Substitutions in a nanobody against a LysR family transcriptional regulator

The target, a LysR family transcriptional regulator from Bacteroidota: MTAKQDLTGPVLSVRGRFWINIEGVSRLGKGKIELLEKIRDAGTLLKAAAELNIPYRQAWSKVQSMNKLQDYPVVVLRHGGKDRGSARVTEFGNNLINAFRIIESNLEKFLEDQASILEFPREETPEDQGR

The starting nanobody: QVQLVESGGGLVQAGGSLRLSCTASGRTSDLDIYAWFRQAPGKEREFLATVSWDDGNAYYMDSVKGRFTISRDKGKNTVYLQMDSLKPEDTAVYYCTAFSLSNLLRDYWGQGTQVTVSS

This is the structural model for those sequences.
Amino acid sequence: MTAKQDLTGPVLSVRGRFWINIEGVSRLGKGKIELLEKIRDAGTLLKAAAELNIPYRQAWSKVQSMNKLQDYPVVVLRHGGKDRGSARVTEFGNNLINAFRIIESNLEKFLEDQASILEFPREETPEDQGR
Amino acid sequence: QVQLVESGGGLVQAGGSLRLSCTASGRTSDLDIYAWFRQAPGKEREFLATVSWDDGNAYYMDSVKGRFTISRDKGKNTVYLQMDSLKPEDTAVYYCTAFSLSNLLRDYWGQGTQVTVSS
Repeated sequence: MTAKQDLTGPVLSVRGRFWINIEGVSRLGKGKIELLEKIRDAGTLLKAAAELNIPYRQAWSKVQSMNKLQDYPVVVLRHGGKDRGSARVTEFGNNLINAFRIIESNLEKFLEDQASILEFPREETPEDQGR
Repeated sequence: QVQLVESGGGLVQAGGSLRLSCTASGRTSDLDIYAWFRQAPGKEREFLATVSWDDGNAYYMDSVKGRFTISRDKGKNTVYLQMDSLKPEDTAVYYCTAFSLSNLLRDYWGQGTQVTVSS
């Protein structure tokens, strides 16, 4: 089917980025959300950073920026004895992740709909040759 | 006031399947996002999956992707967690949660349902 499709131009798509802006505190974009998700899965900040292939200090800085709302921490870091540190995403942190992913899905659906109006010009027909 | 009630837990052999239900009651029209967590003995609560009430879009923790499926049925005001290929390490109390996008600081939790997977 697709091998016999007569295409006259490249396939167009629309992409976008957004972030949840916590005024006076931080911008929560896809990078920070991915870090939170890896912390949820890995249980430590060190392992999460390794899985994202970023320096530990960079991961730590992202956590600190998200936690500037001290009454509403997003991640709790706990130091255990003998290298048993842990990192946990709070319930507020989970709500932020889930909200971000839902908004992201809605944005993707919207952009796909908008992209459908983008087409390369079709072959000119006699009716299109007005002057 | 919102109440979430989990059901469908029980004892199952490794490799088996189980479907959990979470039925919401009370003032539920504002709830936008439902999720499942679990807590094994001696461990912290662990996020598993989330679903958007409006469109059914779902997101999963990597460790359960492909084995667990979250879904919802608007007609029954119920969210499900289908758990396949169960392992003894899936033994835990499973909790349903929900919140409104208009209030990210307030979420609702059920009392939990026990799932036990025997080897």

The site is mostly helical, taking in target residues from Glu91 to Lys109, along with Glu37, Arg40, Asp41 and the loop residue Tyr72. All structures and outcomes here are computed, and real binding may differ. Numbering is sequential along each chain, not by an antibody scheme. Each round alters the reference, the best nanobody so far. The first reference is the starting design, which has no reliable pose on the target.

What does p.Ser52Tyr + p.Ser100Pro + p.Leu104Ile do, in CDR2 and CDR3? It is predicted to be damaging. The substitutions add an aromatic ring, restrict the backbone and move a side-chain branch, but neither design docks convincingly, so contacts cannot explain the loss.

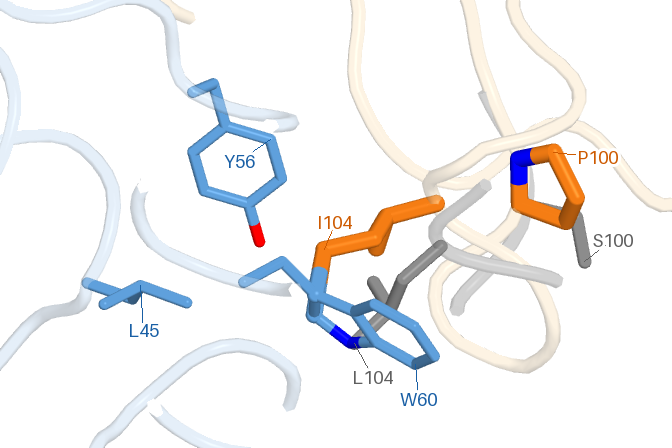
The p.Leu104Ile and p.Ser100Pro sites near target Leu45, Tyr56 and Trp60, with the old binder laid onto the new pose, old side chains gray, new ones orange and target residues blue. Only one of the repeated predictions is pictured each time, with dashes for its possible hydrogen bonds; the text goes by what most predictions agree on, which may be fewer bonds.

How does p.Ile33Ala + p.Tyr59His + p.Asp107Gly fare, with one substitution in each CDR? It is inferior by the score. All three side chains shrink and the placement stays uncertain, so no contact accounts for the result.

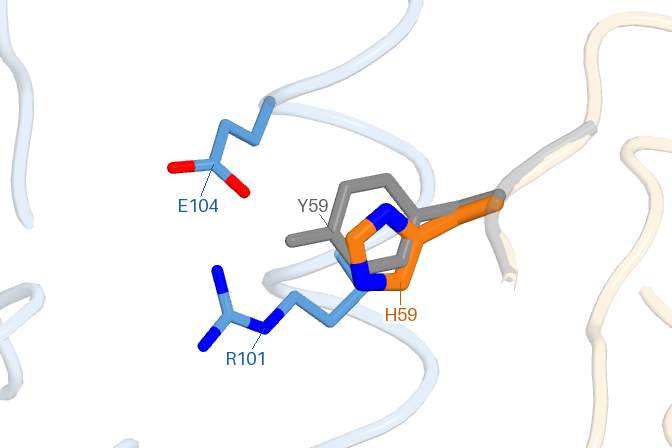
The p.Tyr59His site near target Arg101 and Glu104, with the old binder laid onto the new pose.

What follows from p.Asp55Asn in CDR2? It is predicted to be advantageous and becomes the reference. The nanobody now takes a defined pose, with its Asn55 hydrogen bonding to target Asn106. Asparagine keeps the shape of aspartate, drops the charge and can donate hydrogen bonds as well as accept them, which may suit this partner.

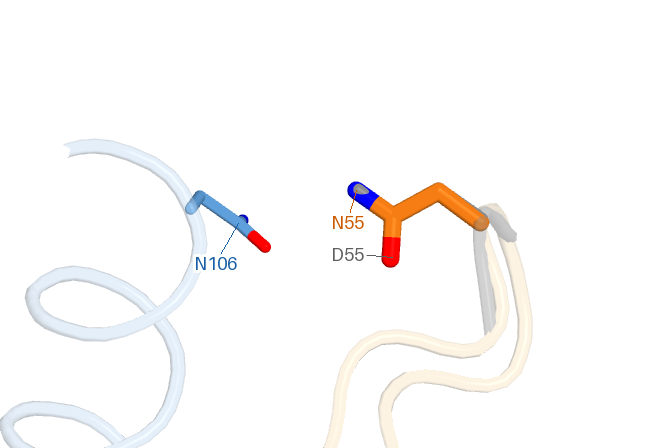
The p.Asp55Asn site and target Asn106, with the old binder laid onto the new pose.

Does p.Asp30Ser in CDR1 matter? It is predicted to be tolerated, with about the same result, and the reference stays. Neither side chain makes lasting contact with the target, which probably explains why the charge is dispensable.

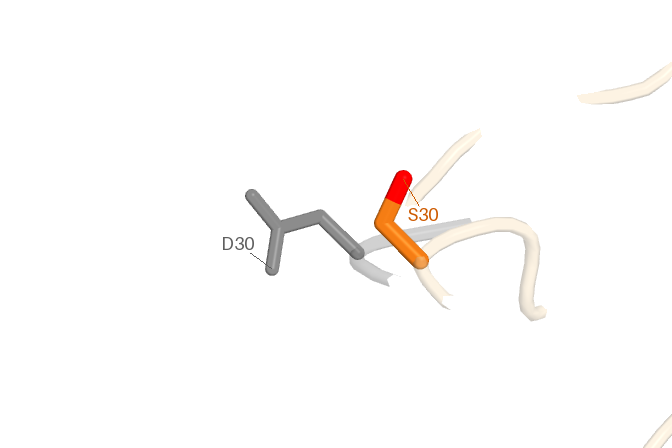
The p.Asp30Ser site, with no target residue near enough to draw.

What comes of p.Phe99Pro + p.Leu105Val + p.Asp107Ser, all in CDR3? This is a large predicted loss, and the pose dissolves. In the reference, binder Phe99 lies against target Asn95 and Asn98, and binder Leu105 against target Tyr72 and Phe92. Binder Asp107 touches and hydrogen bonds to target Asn95, though it sits near the like-charged target Glu91. Lost packing may outweigh any relief from that repulsion.

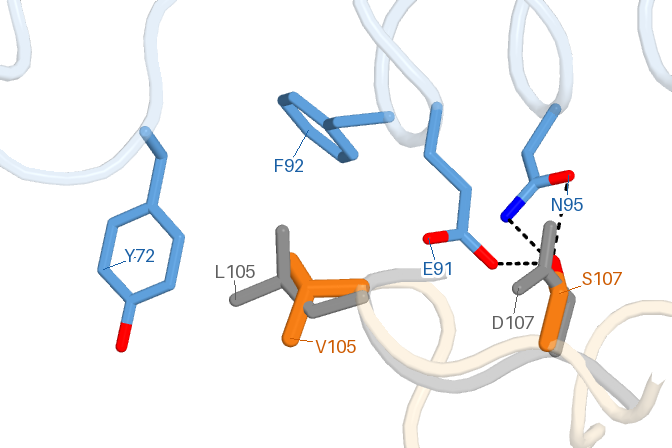
The p.Asp107Ser and p.Leu105Val sites with target Tyr72, Glu91, Phe92 and Asn95.

And p.Thr50Ile + p.Phe99Gly + p.Leu104Val, across CDR2 and CDR3? The variant is predicted to bind far worse and has no dependable pose. Binder Thr50 normally rests on target Asn98 and Ile102, while binder Leu104 meets target Phe92 and makes a backbone hydrogen bond to target Asn95. Both positions change as the ring of binder Phe99 is removed, so the cause cannot be assigned.

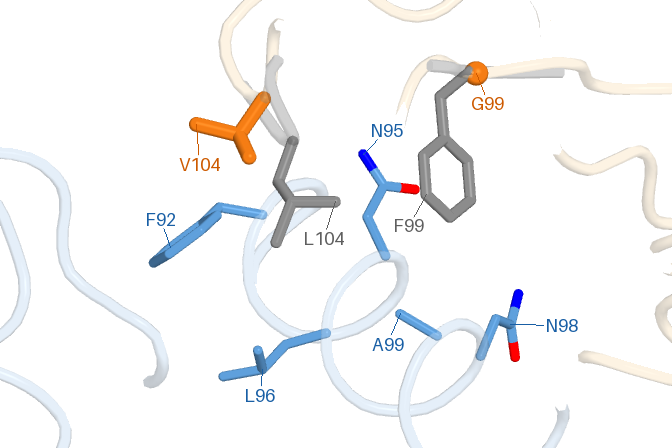
The p.Leu104Val and p.Phe99Gly sites near target Phe92, Asn95 and Asn98, with the variant laid onto the earlier pose.

What does p.Thr50Ile do alone? It is predicted to be severely damaging. This substitution suffices to unsettle the pose, so the previous round says little about its two companions. Isoleucine is longer than threonine and lacks its hydroxyl, and either difference could matter against target Asn98 and Ile102.

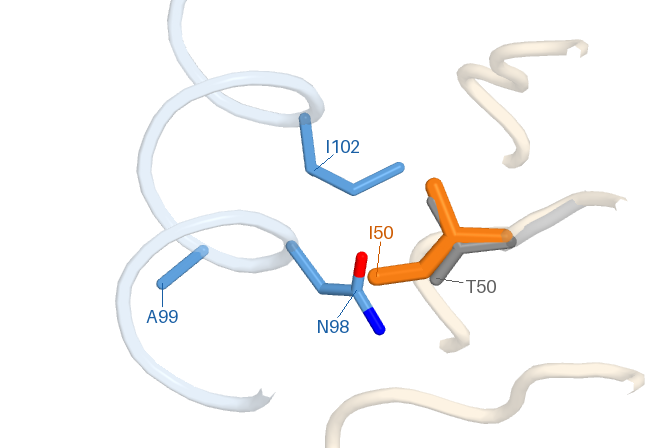
The p.Thr50Ile site near target Asn98, Ala99 and Ile102, with the variant laid onto the earlier pose.

How does p.Thr50Ser + p.Tyr59Phe + p.Leu105Asn compare? It is far inferior by the score, with no settled placement. Binder Tyr59 lies along target Arg101 and hydrogen bonds to it and to target Glu37, but phenylalanine has no hydroxyl to offer. Serine also removes a methyl at binder position 50, and asparagine replaces a leucine that meets two target aromatic rings. Any of these could contribute.

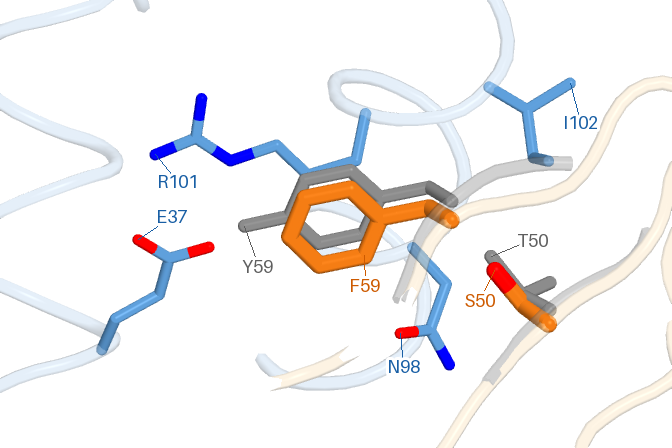
The p.Tyr59Phe and p.Thr50Ser sites with target Glu37, Asn98, Arg101 and Ile102.

What is the effect of p.Ile33Pro + p.Phe99Trp, in CDR1 and CDR3? A large loss is predicted, and the docking becomes unreliable. Binder Ile33 covers target Asn98, Ala99 and Ile102. Proline may distort that loop, or tryptophan may be too bulky where binder Phe99 meets the same helix.

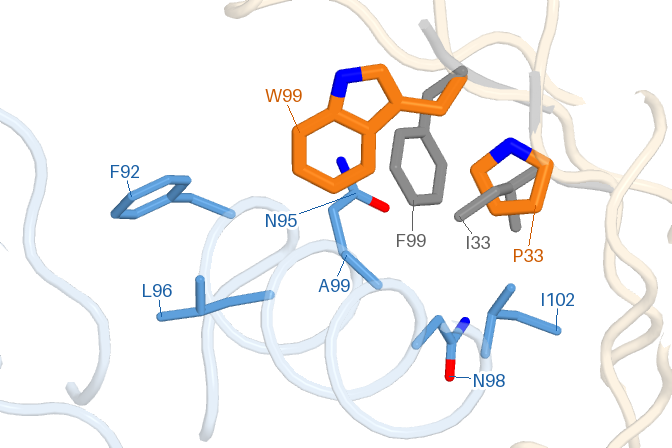
The p.Phe99Trp and p.Ile33Pro sites near target Asn95, Asn98, Ala99 and Ile102, with the variant laid onto the earlier pose.

Where does p.Thr50Asn + p.Ala58Phe in CDR2 lead? This pair is predicted to bind much worse, with no clear pose. Binder Ala58 only grazes target Ile102 and Ser105, yet there may be no room for a ring. Asparagine also changes the shape that binder Thr50 presents to target Asn98 and Ile102.

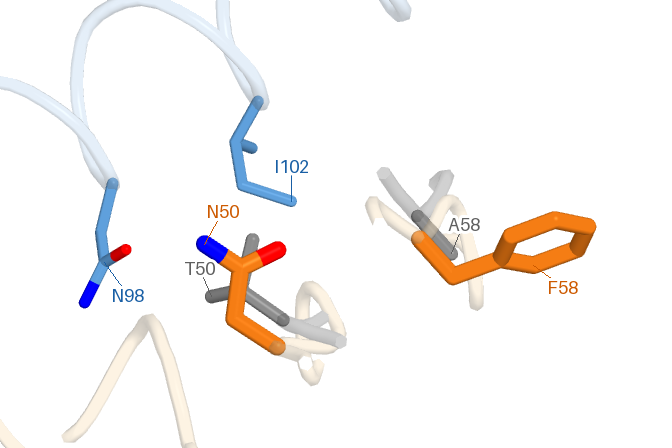
The p.Thr50Asn and p.Ala58Phe sites with target Asn98 and Ile102.

What about p.Asp54Ser + p.Asp107Gly, in CDR2 and CDR3? The pair is superior by the score and is carried forward. Binder position 54 has no persistent target contact before or after. Gly107 gives up the aspartate's contacts with target Asn95, but its backbone hydrogen bonds to target Glu91, and binder Trp109 gains a bond to that glutamate too. Removing the repulsion plausibly helps, although p.Asp107Gly is never tested alone and earlier losing combinations also removed this charge.

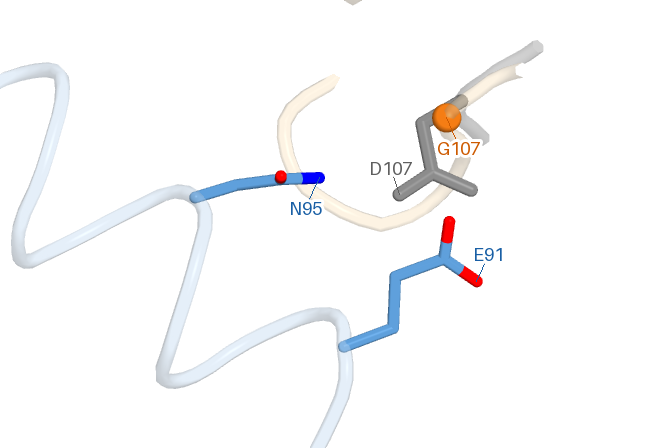
The p.Asp107Gly site with target Glu91 and Asn95.

How does p.Asp30Ser + p.Ser52Asp + p.Ser102Arg perform, spanning the three CDRs? It gives a predicted gain and becomes the reference. Binder Asp52 keeps the serine's contact with target Ile102 and adds a hydrogen bond to target Asn106, whose amide can donate to a carboxylate. Binder positions 30 and 102 do not steadily engage the target. The new bond is a plausible cause, though it is not isolated.

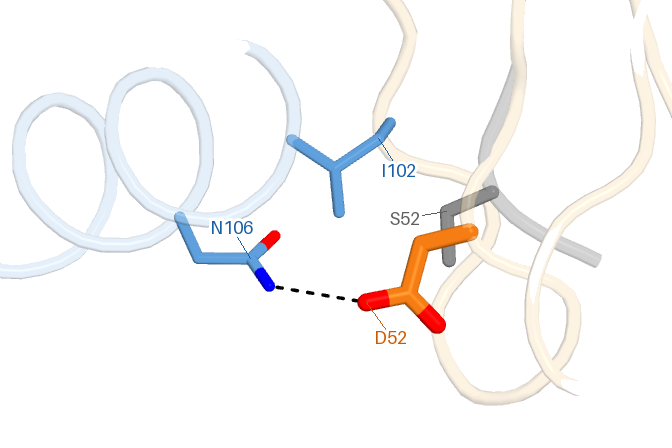
The p.Ser52Asp site with target Ile102 and Asn106.

What happens with p.Val51Ile + p.Gly107Pro, in CDR2 and CDR3? It is predicted to be highly damaging. Binder position 51 just brushes target Ile102 either way. Pro107 only skims target Glu91 and Asn95, and the glycine's backbone bond is gone, consistent with proline having no backbone NH. Binder Ile33 also slips off target Asn98. A new salt bridge from binder Arg45 to target Glu91 does not compensate.

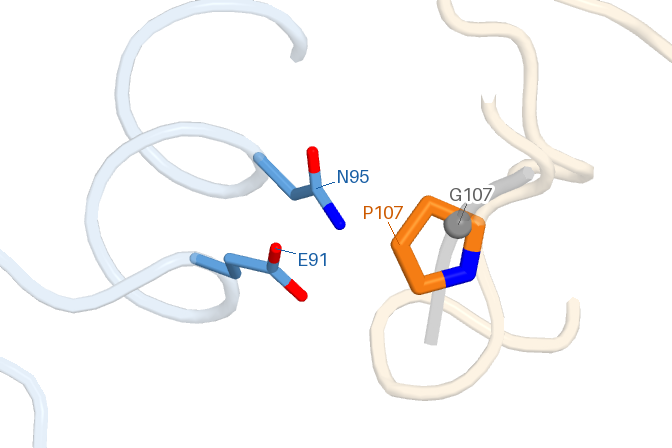
The p.Gly107Pro site with target Glu91 and Asn95.

Does p.Thr50Val in CDR2 change anything? It is predicted to be tolerated, roughly level with the reference, which stays. Valine keeps the contacts with target Asn98 and Ile102, although binder Ile33 loses touch with Asn98. Valine closely matches threonine in shape, whereas isoleucine, serine and asparagine do not. Fit therefore seems more important than the hydroxyl, though those three were tried on an earlier reference, and only isoleucine alone.

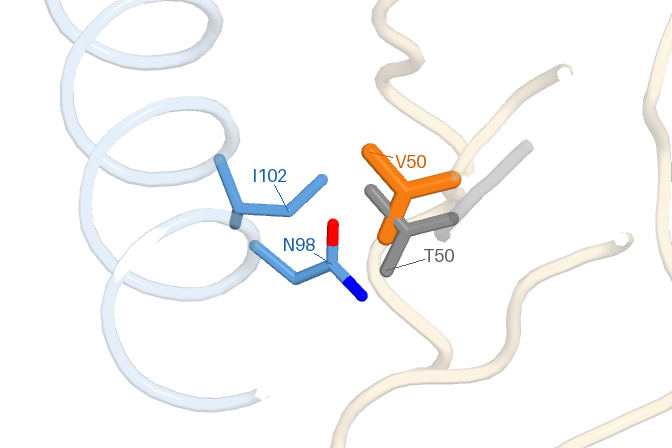
The p.Thr50Val site with target Asn98 and Ile102.

What results from p.Ile33Thr + p.Ala58Gly + p.Tyr59Val, in CDR1 and CDR2? Binding is predicted to be far worse, and no stable pose emerges. Threonine brings a smaller, polar group to the hydrophobic contact of binder Ile33. Glycine may loosen the backbone where binder Ala58 now hydrogen bonds to target Ser105, and valine lacks the ring and hydroxyl with which binder Tyr59 holds target Arg101. Their shares of the loss are unresolved.

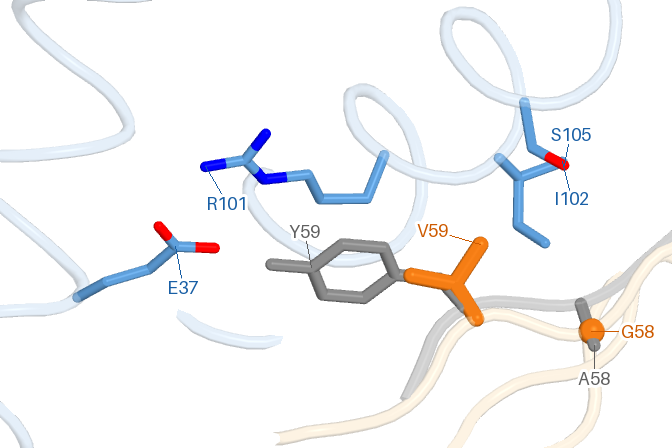
The p.Tyr59Val and p.Ala58Gly sites near target Glu37, Arg101, Ile102 and Ser105, with the variant laid onto the earlier pose.

The best design carries p.Asp30Ser + p.Ser52Asp + p.Asp54Ser + p.Asp55Asn + p.Ser102Arg + p.Asp107Gly. It is far superior to the start by the score, and its interface is predicted with moderate confidence.

Its sequence: QVQLVESGGGLVQAGGSLRLSCTASGRTSSLDIYAWFRQAPGKEREFLATVDWSNGNAYYMDSVKGRFTISRDKGKNTVYLQMDSLKPEDTAVYYCTAFSLRNLLRGYWGQGTQVTVSS

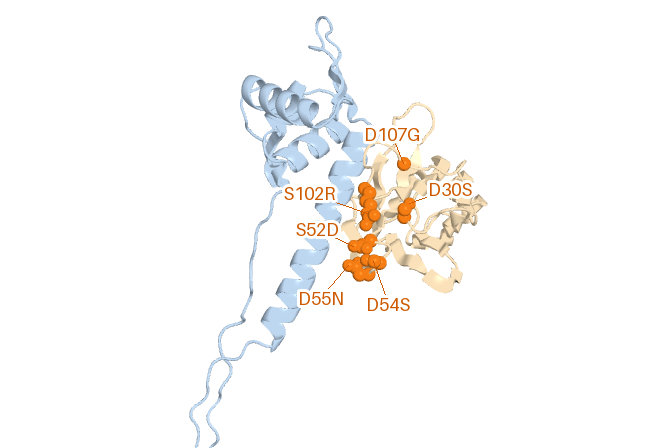
The whole final complex, with the target pale blue, the binder pale orange and side chains that differ from the start as orange spheres.

The predictions favor a binder that packs closely along the target helix and makes hydrogen bonds at both ends. At one end, target Asn106 takes polar partners, binder Asp52, Asn55 and Asn57, while target Ser105 bonds to the backbone of binder Ala58. At the other, target Glu91 pairs with neutral donors, the backbone of binder Gly107 and the framework residue Trp109.

Between them, the modelled interface relies on well-fitted side chains. Binder Ile33, Phe99 and Leu101 cover target Asn95, Asn98, Ala99 and Ile102, with a small branched threonine or valine at binder position 50. Binder Leu104 and Leu105 supply hydrophobic surface for target Phe92 and Tyr72, binder Tyr59 offers a ring and hydroxyl to target Arg101, and framework Phe37 and Phe47 rest on target Asn94, Arg40 and Asn98.

The clearest things to avoid are isoleucine at binder position 50 and a return to aspartate at 55. On evidence from combined substitutions only, the predictions also disfavor an acid or proline at binder position 107, and reshaping the side chains at 33, 59, 99 and 105.